The target was a bacterial 4Fe-4S ferredoxin iron-sulfur binding domain protein.

Target sequence: MPKKHEVIINRAWCKGCGLCIEICPKKVLGFDDQRKAQVERIEDCIGCRQCENICPDFAVTVKEGKEDA

Starting minibinder: GFEKLIDKAFEYFKDFLKDAGKTENKEEIVEAFQDNGFSKEIAEQIADKLKEKGGEEVEKEFEKKFEKVRKKIKDPKEFKEKKIEILEAIVNNQ

Predicted structure:
């Protein structure tokens, strides 16, 4: 059972609202130096998709990893 | 819980709809919607509607429908589901 998750940020669509950062229960995400969302601790991601679900710009996508399957 | 975050997200989503109506790349819009739970067919219809009516008109229709259900939305998953349902209704003229 793979436990790898991938969180993809579309920087062109991200407006820097910070909601995905705030809602993540494991604090996987943070701001980069341009105030765009970025993945900081992917190893802590539990795959809950809260960041994807809250993003108003559809800039966040959570993918279930199949690497090392 | 999430009501305050969802209210903020809704305000930002209104701006998203306005901006999406300005994009020249329909395929980029379709891909974003598909990645977020829309079927390709619905995503294409949303993109077409945004181009046909403009993002501001789609946003006004969305807000009207969303206000009817806003208080029922308790978590981000429901927010996403309602975004999908309402956009589908708009493209189907409901």
């Amino acid at each position: 059972m793979p436990k790898k998750h991938e969180v993809i940020i579309n920087r062109a669509w991200c407006k820097g609202c910070g909601l995905c950062i705030e809602i993540c229960p494991k604090k996987v995400l943070g701001f980069d130096d341009q105030r765009k969302a970025q993945v900081e601790r992917i190893e802590d991601c539990i795959g809950c998709r809260q960041c994807e679900n809250i993003c108003p710009d559809f800039a966040v996508t959570v993918k279930e990893g199949k690497e090392d399957a | 819980g999430f009501e305050k975050l969802i209210d903020k997200a809704f305000e930002y989503f209104k701006d998203f709809l306005k901006d999406a109506g300005k994009t020249e790349n329909k395929e980029e819009i379709v891909e974003a919607f598909q990645d977020n739970g829309f079927s390709k067919e619905i995503a294409e219809q949303i993109a077409d509607k945004l181009k046909e009516k403009g993002g501001e008109e789609v946003e006004k229709e969305f807000e009207k429908k969303f206000e009817k259900v806003r208080k029922k939305i308790k978590d981000p998953k429901e927010f996403k589901e309602k975004k999908i349902e309402i956009l589908e209704a708009i493209v189907n003229n409901q």

Every effect reported here was computed from a predicted structure; nothing was measured.

## Trial 1: F33L, D35Q

In binder helix 2, F33 rested on target F58 and D35 grazed target T61. F33L with D35Q was predicted to be tolerated, without gain, so the start remained the working design. Both contacts persisted, suggesting that position 33 did not need a ring.

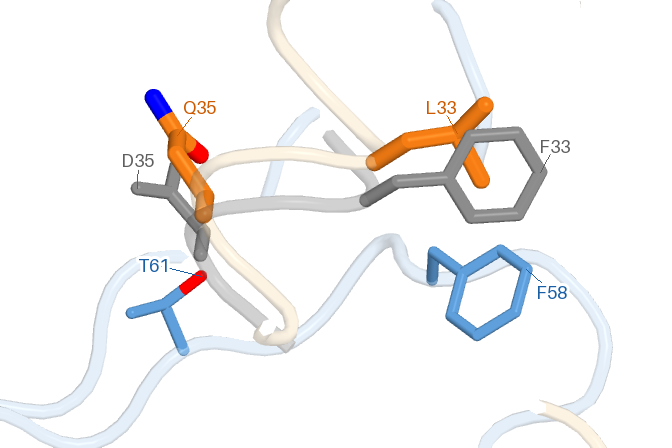
F33L and D35Q beside target F58 and T61, with old side chains gray, new ones orange and target residues blue. Here and below, any dashes link polar atoms that lie close in one sampled model; the text follows the consensus of the predictions, so the two can differ.

## Trial 2: L5F, F13L

In helix 1, L5 lay against target E22 and I23, and F13 against target P56 and F58. The predicted effect of L5F and F13L was neutral, and neither was kept. F5 additionally reached target L19, while L13 held only target P56, so gain and loss may have cancelled.

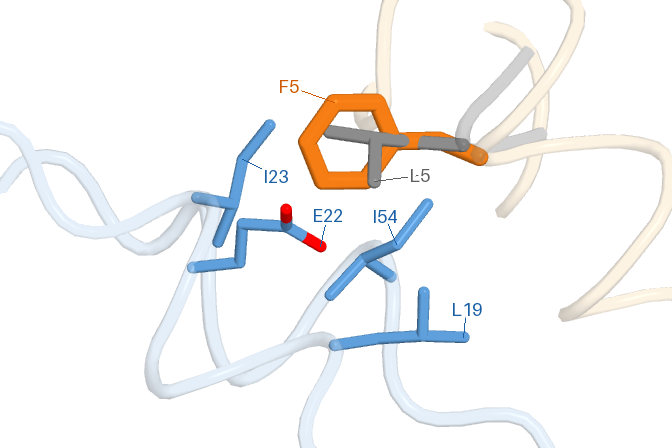
L5F with target L19, E22, I23 and I54.

## Trial 3: F2E, D35L, K80S

Binder F2 touched target I23, D35 skimmed target T61, and K80 touched target N53 and formed a salt bridge with target E52. The three substitutions were predicted to be tolerated but were not adopted. Only the salt bridge disappeared, so it probably contributed little.

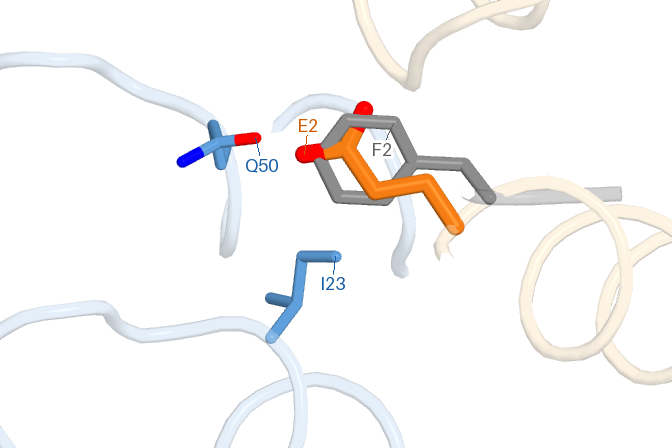
F2E with target I23 and Q50.

## Trial 4: A32V, F38I, K83R

Binder A32 sat on target W13, and loop residue F38 brushed target F58. K83, in helix 5, touched that same ring and hydrogen-bonded to the backbone of target C55. These substitutions were expected to help, and the variant became the working design.

R83 bonded to the backbone of target N53, C55 and P56, as suits a guanidinium group with several donors. V32 spanned target W13 and F58, binder F79 gained target I54, and I38 made no lasting contact. The added bonds and packing were both plausible causes, but no substitution was tested alone.

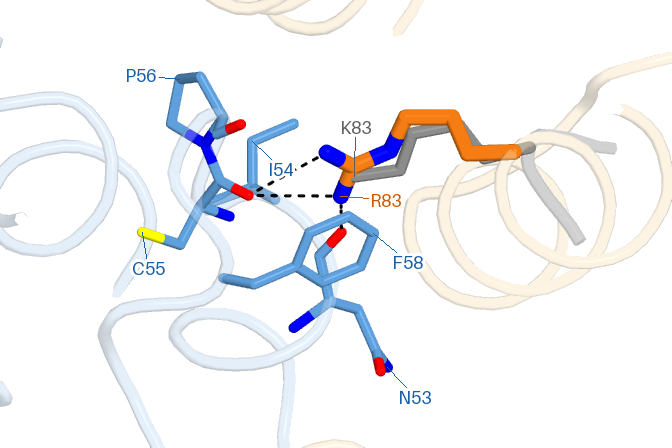
K83R with target N53, I54, C55, P56 and F58.

## Trial 5: F13V, F16H, K80A

Binder F13 and F16 together covered target W13, P56, D57 and F58, while K80 paired with target E52. Replacing all three was predicted to be severely damaging. V13 scarcely reached target P56, and H16 left both target aromatics, meeting target K15 and hydrogen-bonding to target D57. A80 retained only target N53, and binder R83 lost some backbone bonds. Since removing K80 had been tolerated earlier, lost hydrophobic packing was the likelier cause.

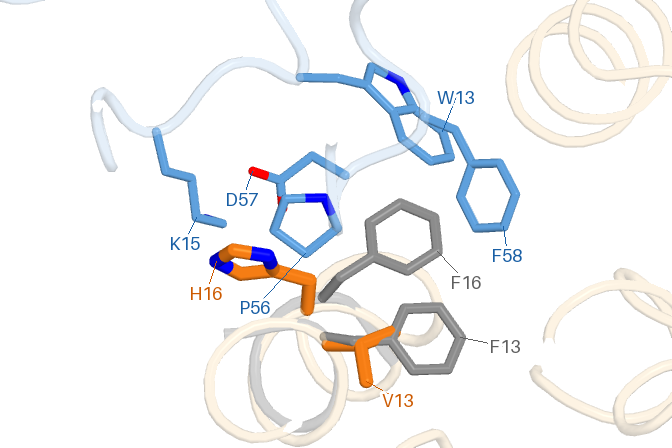
F16H and F13V with target W13, K15, P56, D57 and F58.

## Trial 6: F16L, L87M

Binder F16 contacted target W13, D57 and F58; L87, in helix 5, had no regular partner. The pair of substitutions was expected to hurt. L16 lost target F58, although M87 picked it up, and binder D19 lost its salt bridge to target K15. Leucine was perhaps too small to span both target rings.

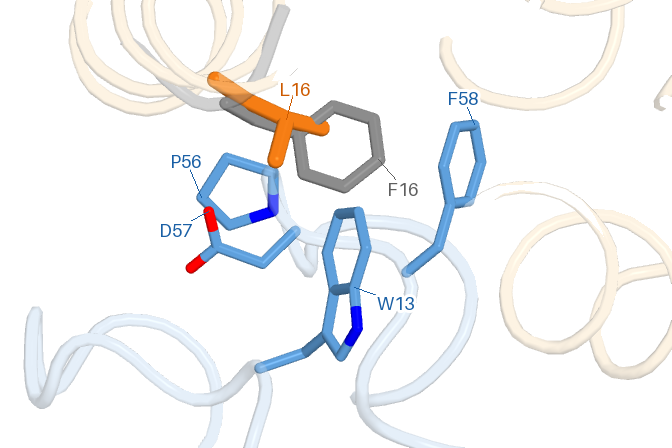
F16L with target W13, P56, D57 and F58.

## Trial 7: L5R, K80G, R83M

Binder L5 leaned on target E22 and I23, K80 on target E52 and N53, and R83 held the target backbone. The prediction for this set was damaging. R5 gained a salt bridge with target E22, but G80 hardly touched the target and M83 disengaged. Methionine's lack of side-chain donors probably mattered, and glycine may also have weakened helix 5.

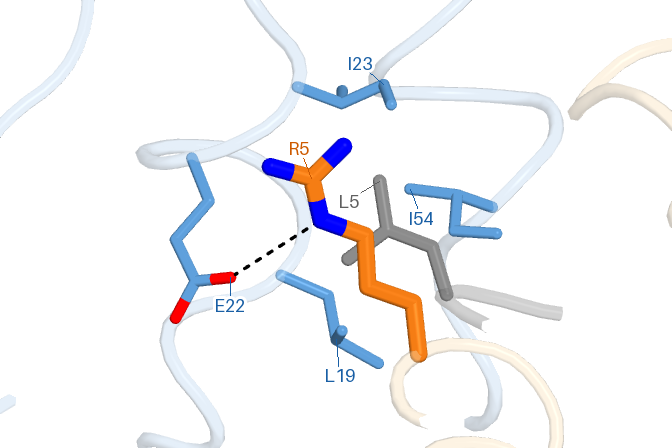
L5R with target L19, E22, I23 and I54.

## Trial 8: A9M, K80R

A9, in helix 1, fitted against target I54, and K80 paired with target E52. Enlarging both was expected to hurt. R80 lost the salt bridge, and although M9 kept its partner, binder F2 and L5 came off target I23. The longer methionine may have propped that end of the helix away.

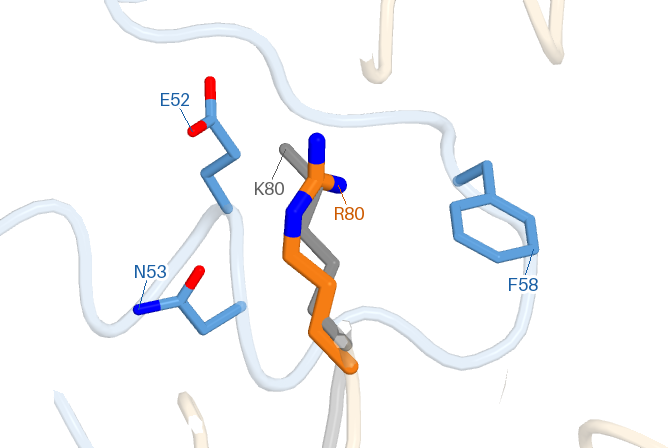
K80R with target E52, N53 and F58.

## Trial 9: I29V, V32Y

Binder I29 and V32 both lay on target W13, with V32 also reaching target F58. Substituting them was predicted to be damaging. Both positions still touched target W13, and Y32 hydrogen-bonded to it and to target N10, but left target F58. The polar contacts apparently did not repay the altered packing.

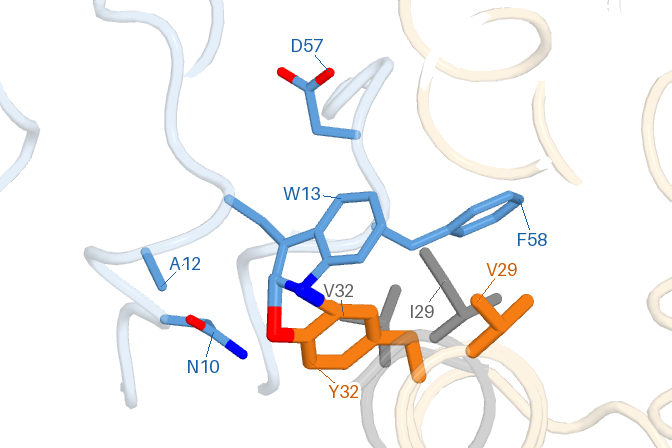
V32Y and I29V with target N10, A12, W13, D57 and F58.

## Trial 10: Y12F, D19L

In helix 1, Y12 covered target C17 and P56, and D19 formed a salt bridge with target K15. Y12F and D19L were predicted to be tolerated, leaving the working design unchanged. F12 kept both partners while binder L19 merely grazed the lysine, so the hydroxyl and the charge pair seemed dispensable.

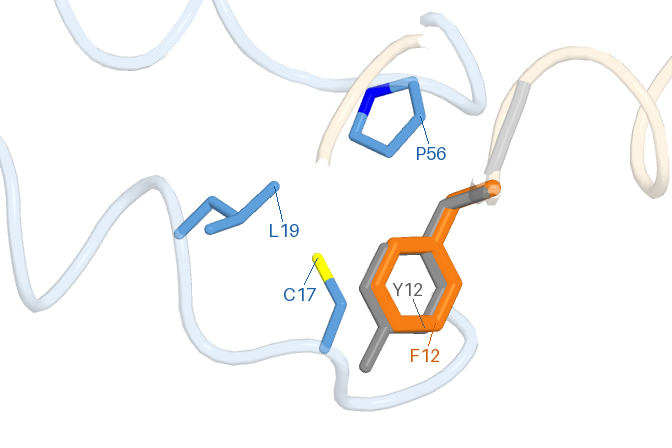
Y12F with target C17, L19 and P56.

## Trial 11: F13H, V32K, R83K

Binder F13, V32 and R83 all bordered target F58. Changing them together was expected to hurt. H13 and K32 both left that ring, and K83 kept backbone bonds to target C55 and P56 but not N53. Binder D35 gained a salt bridge with target K63, but that probably could not offset placing polar groups against a hydrophobic patch.

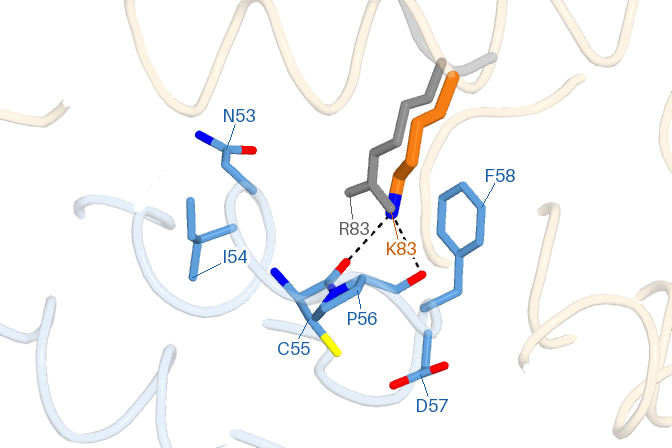
R83K with target N53, I54, C55, P56, D57 and F58.

## Trial 12: K80V, R83L

Binder K80 and R83 supplied helix 5's polar links to target E52 and the nearby target backbone. Hydrophobic replacements were predicted to be damaging. V80 still touched target N53, and L83 target F58, but the polar links vanished, along with some helix 1 packing. As in trial 7, the missing backbone bonds were the main suspect.

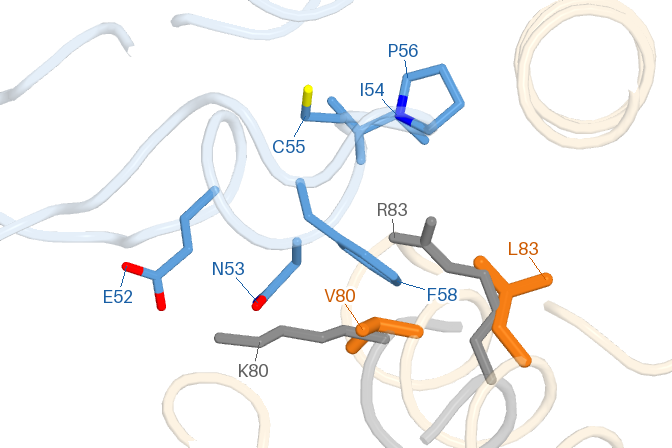
R83L and K80V with target E52, N53, I54, C55, P56 and F58.

## Trial 13: K8W, D19F, R83V

Binder K8 lay on target L19, D19 paired with target K15, and R83 bonded to the target backbone. This combination was expected to hurt. W8 kept its partner and F19 packed against target W13 and K15, but V83 only skimmed target F58. Extra aromatic surface seemingly could not replace the arginine's bonds.

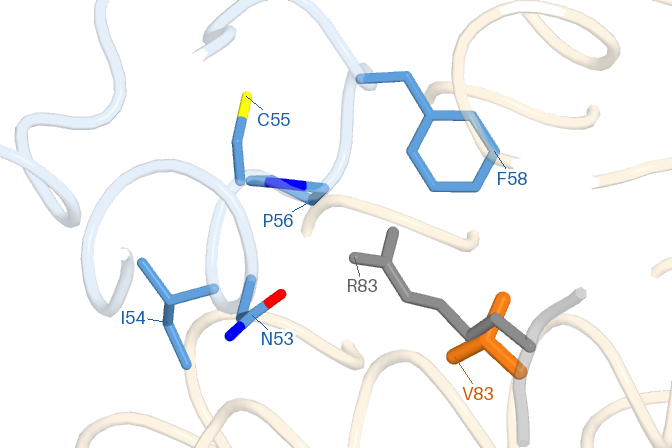
R83V with target N53, I54, C55, P56 and F58.

## Trial 14: T23R, I38F

Of these two binder loop residues, T23 just brushed target W13 and I38 had no consistent contact. T23R and I38F were predicted to be advantageous, and both entered the working design. R23 lay against target W13 and hydrogen-bonded to the backbone of target A12, a dual role suited to arginine's long chain and polar tip. The restored F38 packed against target F58. Either could explain the gain, which came despite binder R83 losing its bond to target P56.

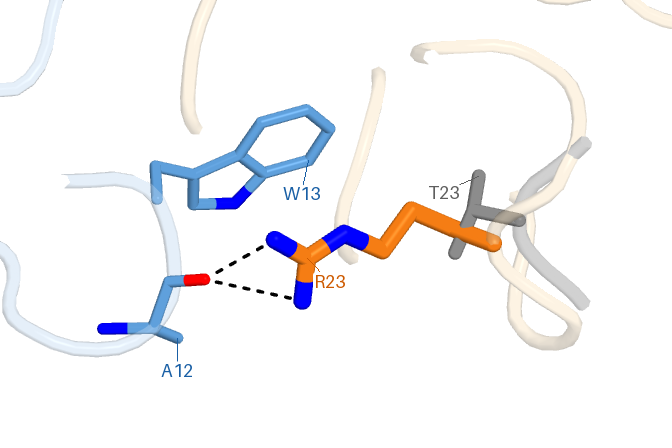
T23R with target A12 and W13.

## Trial 15: L5M, Y12V, L87H

Binder L5 touched target E22 and I23, Y12 now covered target C17, L19 and P56, and L87 stood clear. The substitutions were predicted to be damaging. M5 added target L19 and H87 stayed clear, while V12 retained only target P56. Given the earlier tolerance of phenylalanine at 12, losing the ring was the likeliest cause.

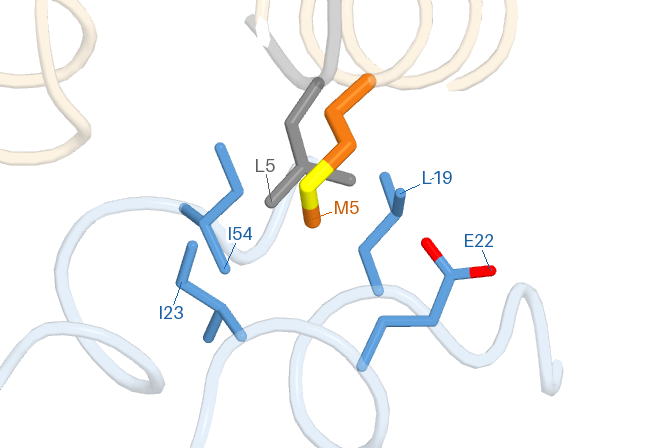
L5M with target L19, E22, I23 and I54.

## Trial 16: R23K, E31K, K49F

Binder R23 engaged target A12 and W13, whereas E31 in helix 2 and K49 in helix 3 had no stable target partner. Together the changes were expected to hurt. K23 kept target W13 but lost the backbone bond, hinting that arginine's tip mattered, although indirect effects of the other two substitutions remained possible.

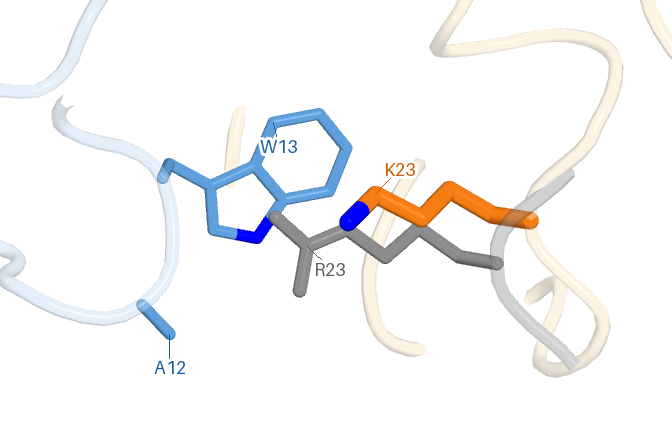
R23K with target A12 and W13.

## Trial 17: A20K, N36S

A20, in helix 1, sat against target W13; N36, in helix 2, touched target F58 and bonded to its backbone. A damaging effect was predicted for the pair. Both new residues kept their packing partners, but S36 lacked the bond, and binder R23 and F38 lost their contacts. Lysine may have crowded out R23, and serine was probably too short to reach the backbone.

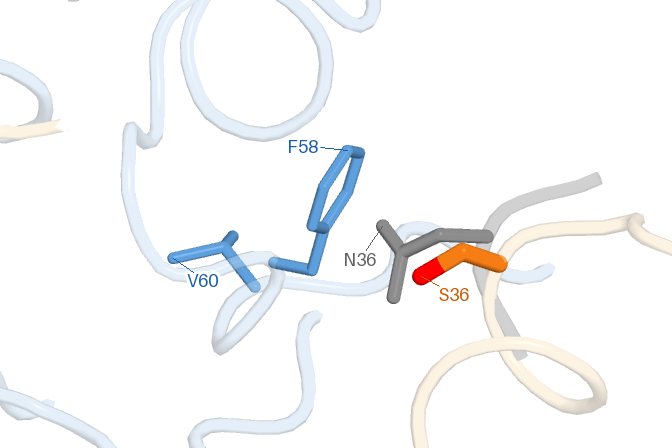
N36S with target F58 and V60.

## The resulting design

The best design came from trial 14 and carried T23R, A32V and K83R, with position 38 back to phenylalanine. Its confidently modelled interface was predicted to be far better than the starting one.

Final sequence: GFEKLIDKAFEYFKDFLKDAGKRENKEEIVEVFQDNGFSKEIAEQIADKLKEKGGEEVEKEFEKKFEKVRKKIKDPKEFKEKRIEILEAIVNNQ

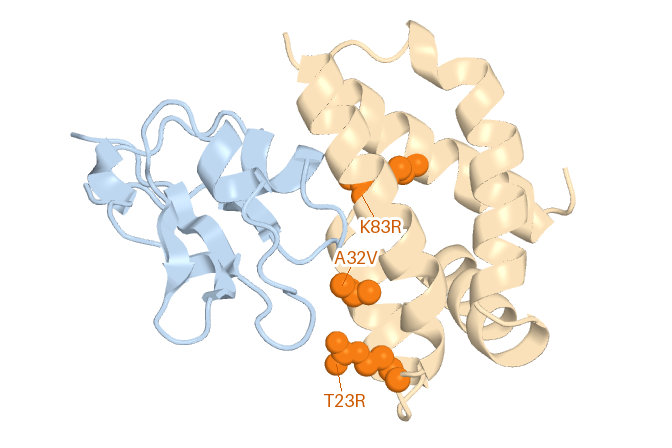
The final complex, with the target pale blue, the binder pale orange and side chains differing from the start as orange spheres.

The predictions favored enclosing target W13, P56 and F58 with hydrophobic binder residues: phenylalanine at 16, phenylalanine or perhaps leucine at 13, an aromatic ring at 12 and valine at 32, supported by I29, F33 and F38. They also favored side chains that could hydrogen-bond to the target backbone, namely arginine at 23 and 83 and asparagine at 36. The salt bridges from binder D19 and K80 appeared to matter less.

Because substitutions always came in groups, these preferences are inferences. The predictions argued against hydrophobic residues at binder position 83, small or polar replacements at 13 and 16, tyrosine or lysine at 32, and long side chains in place of the alanines at 9 and 20.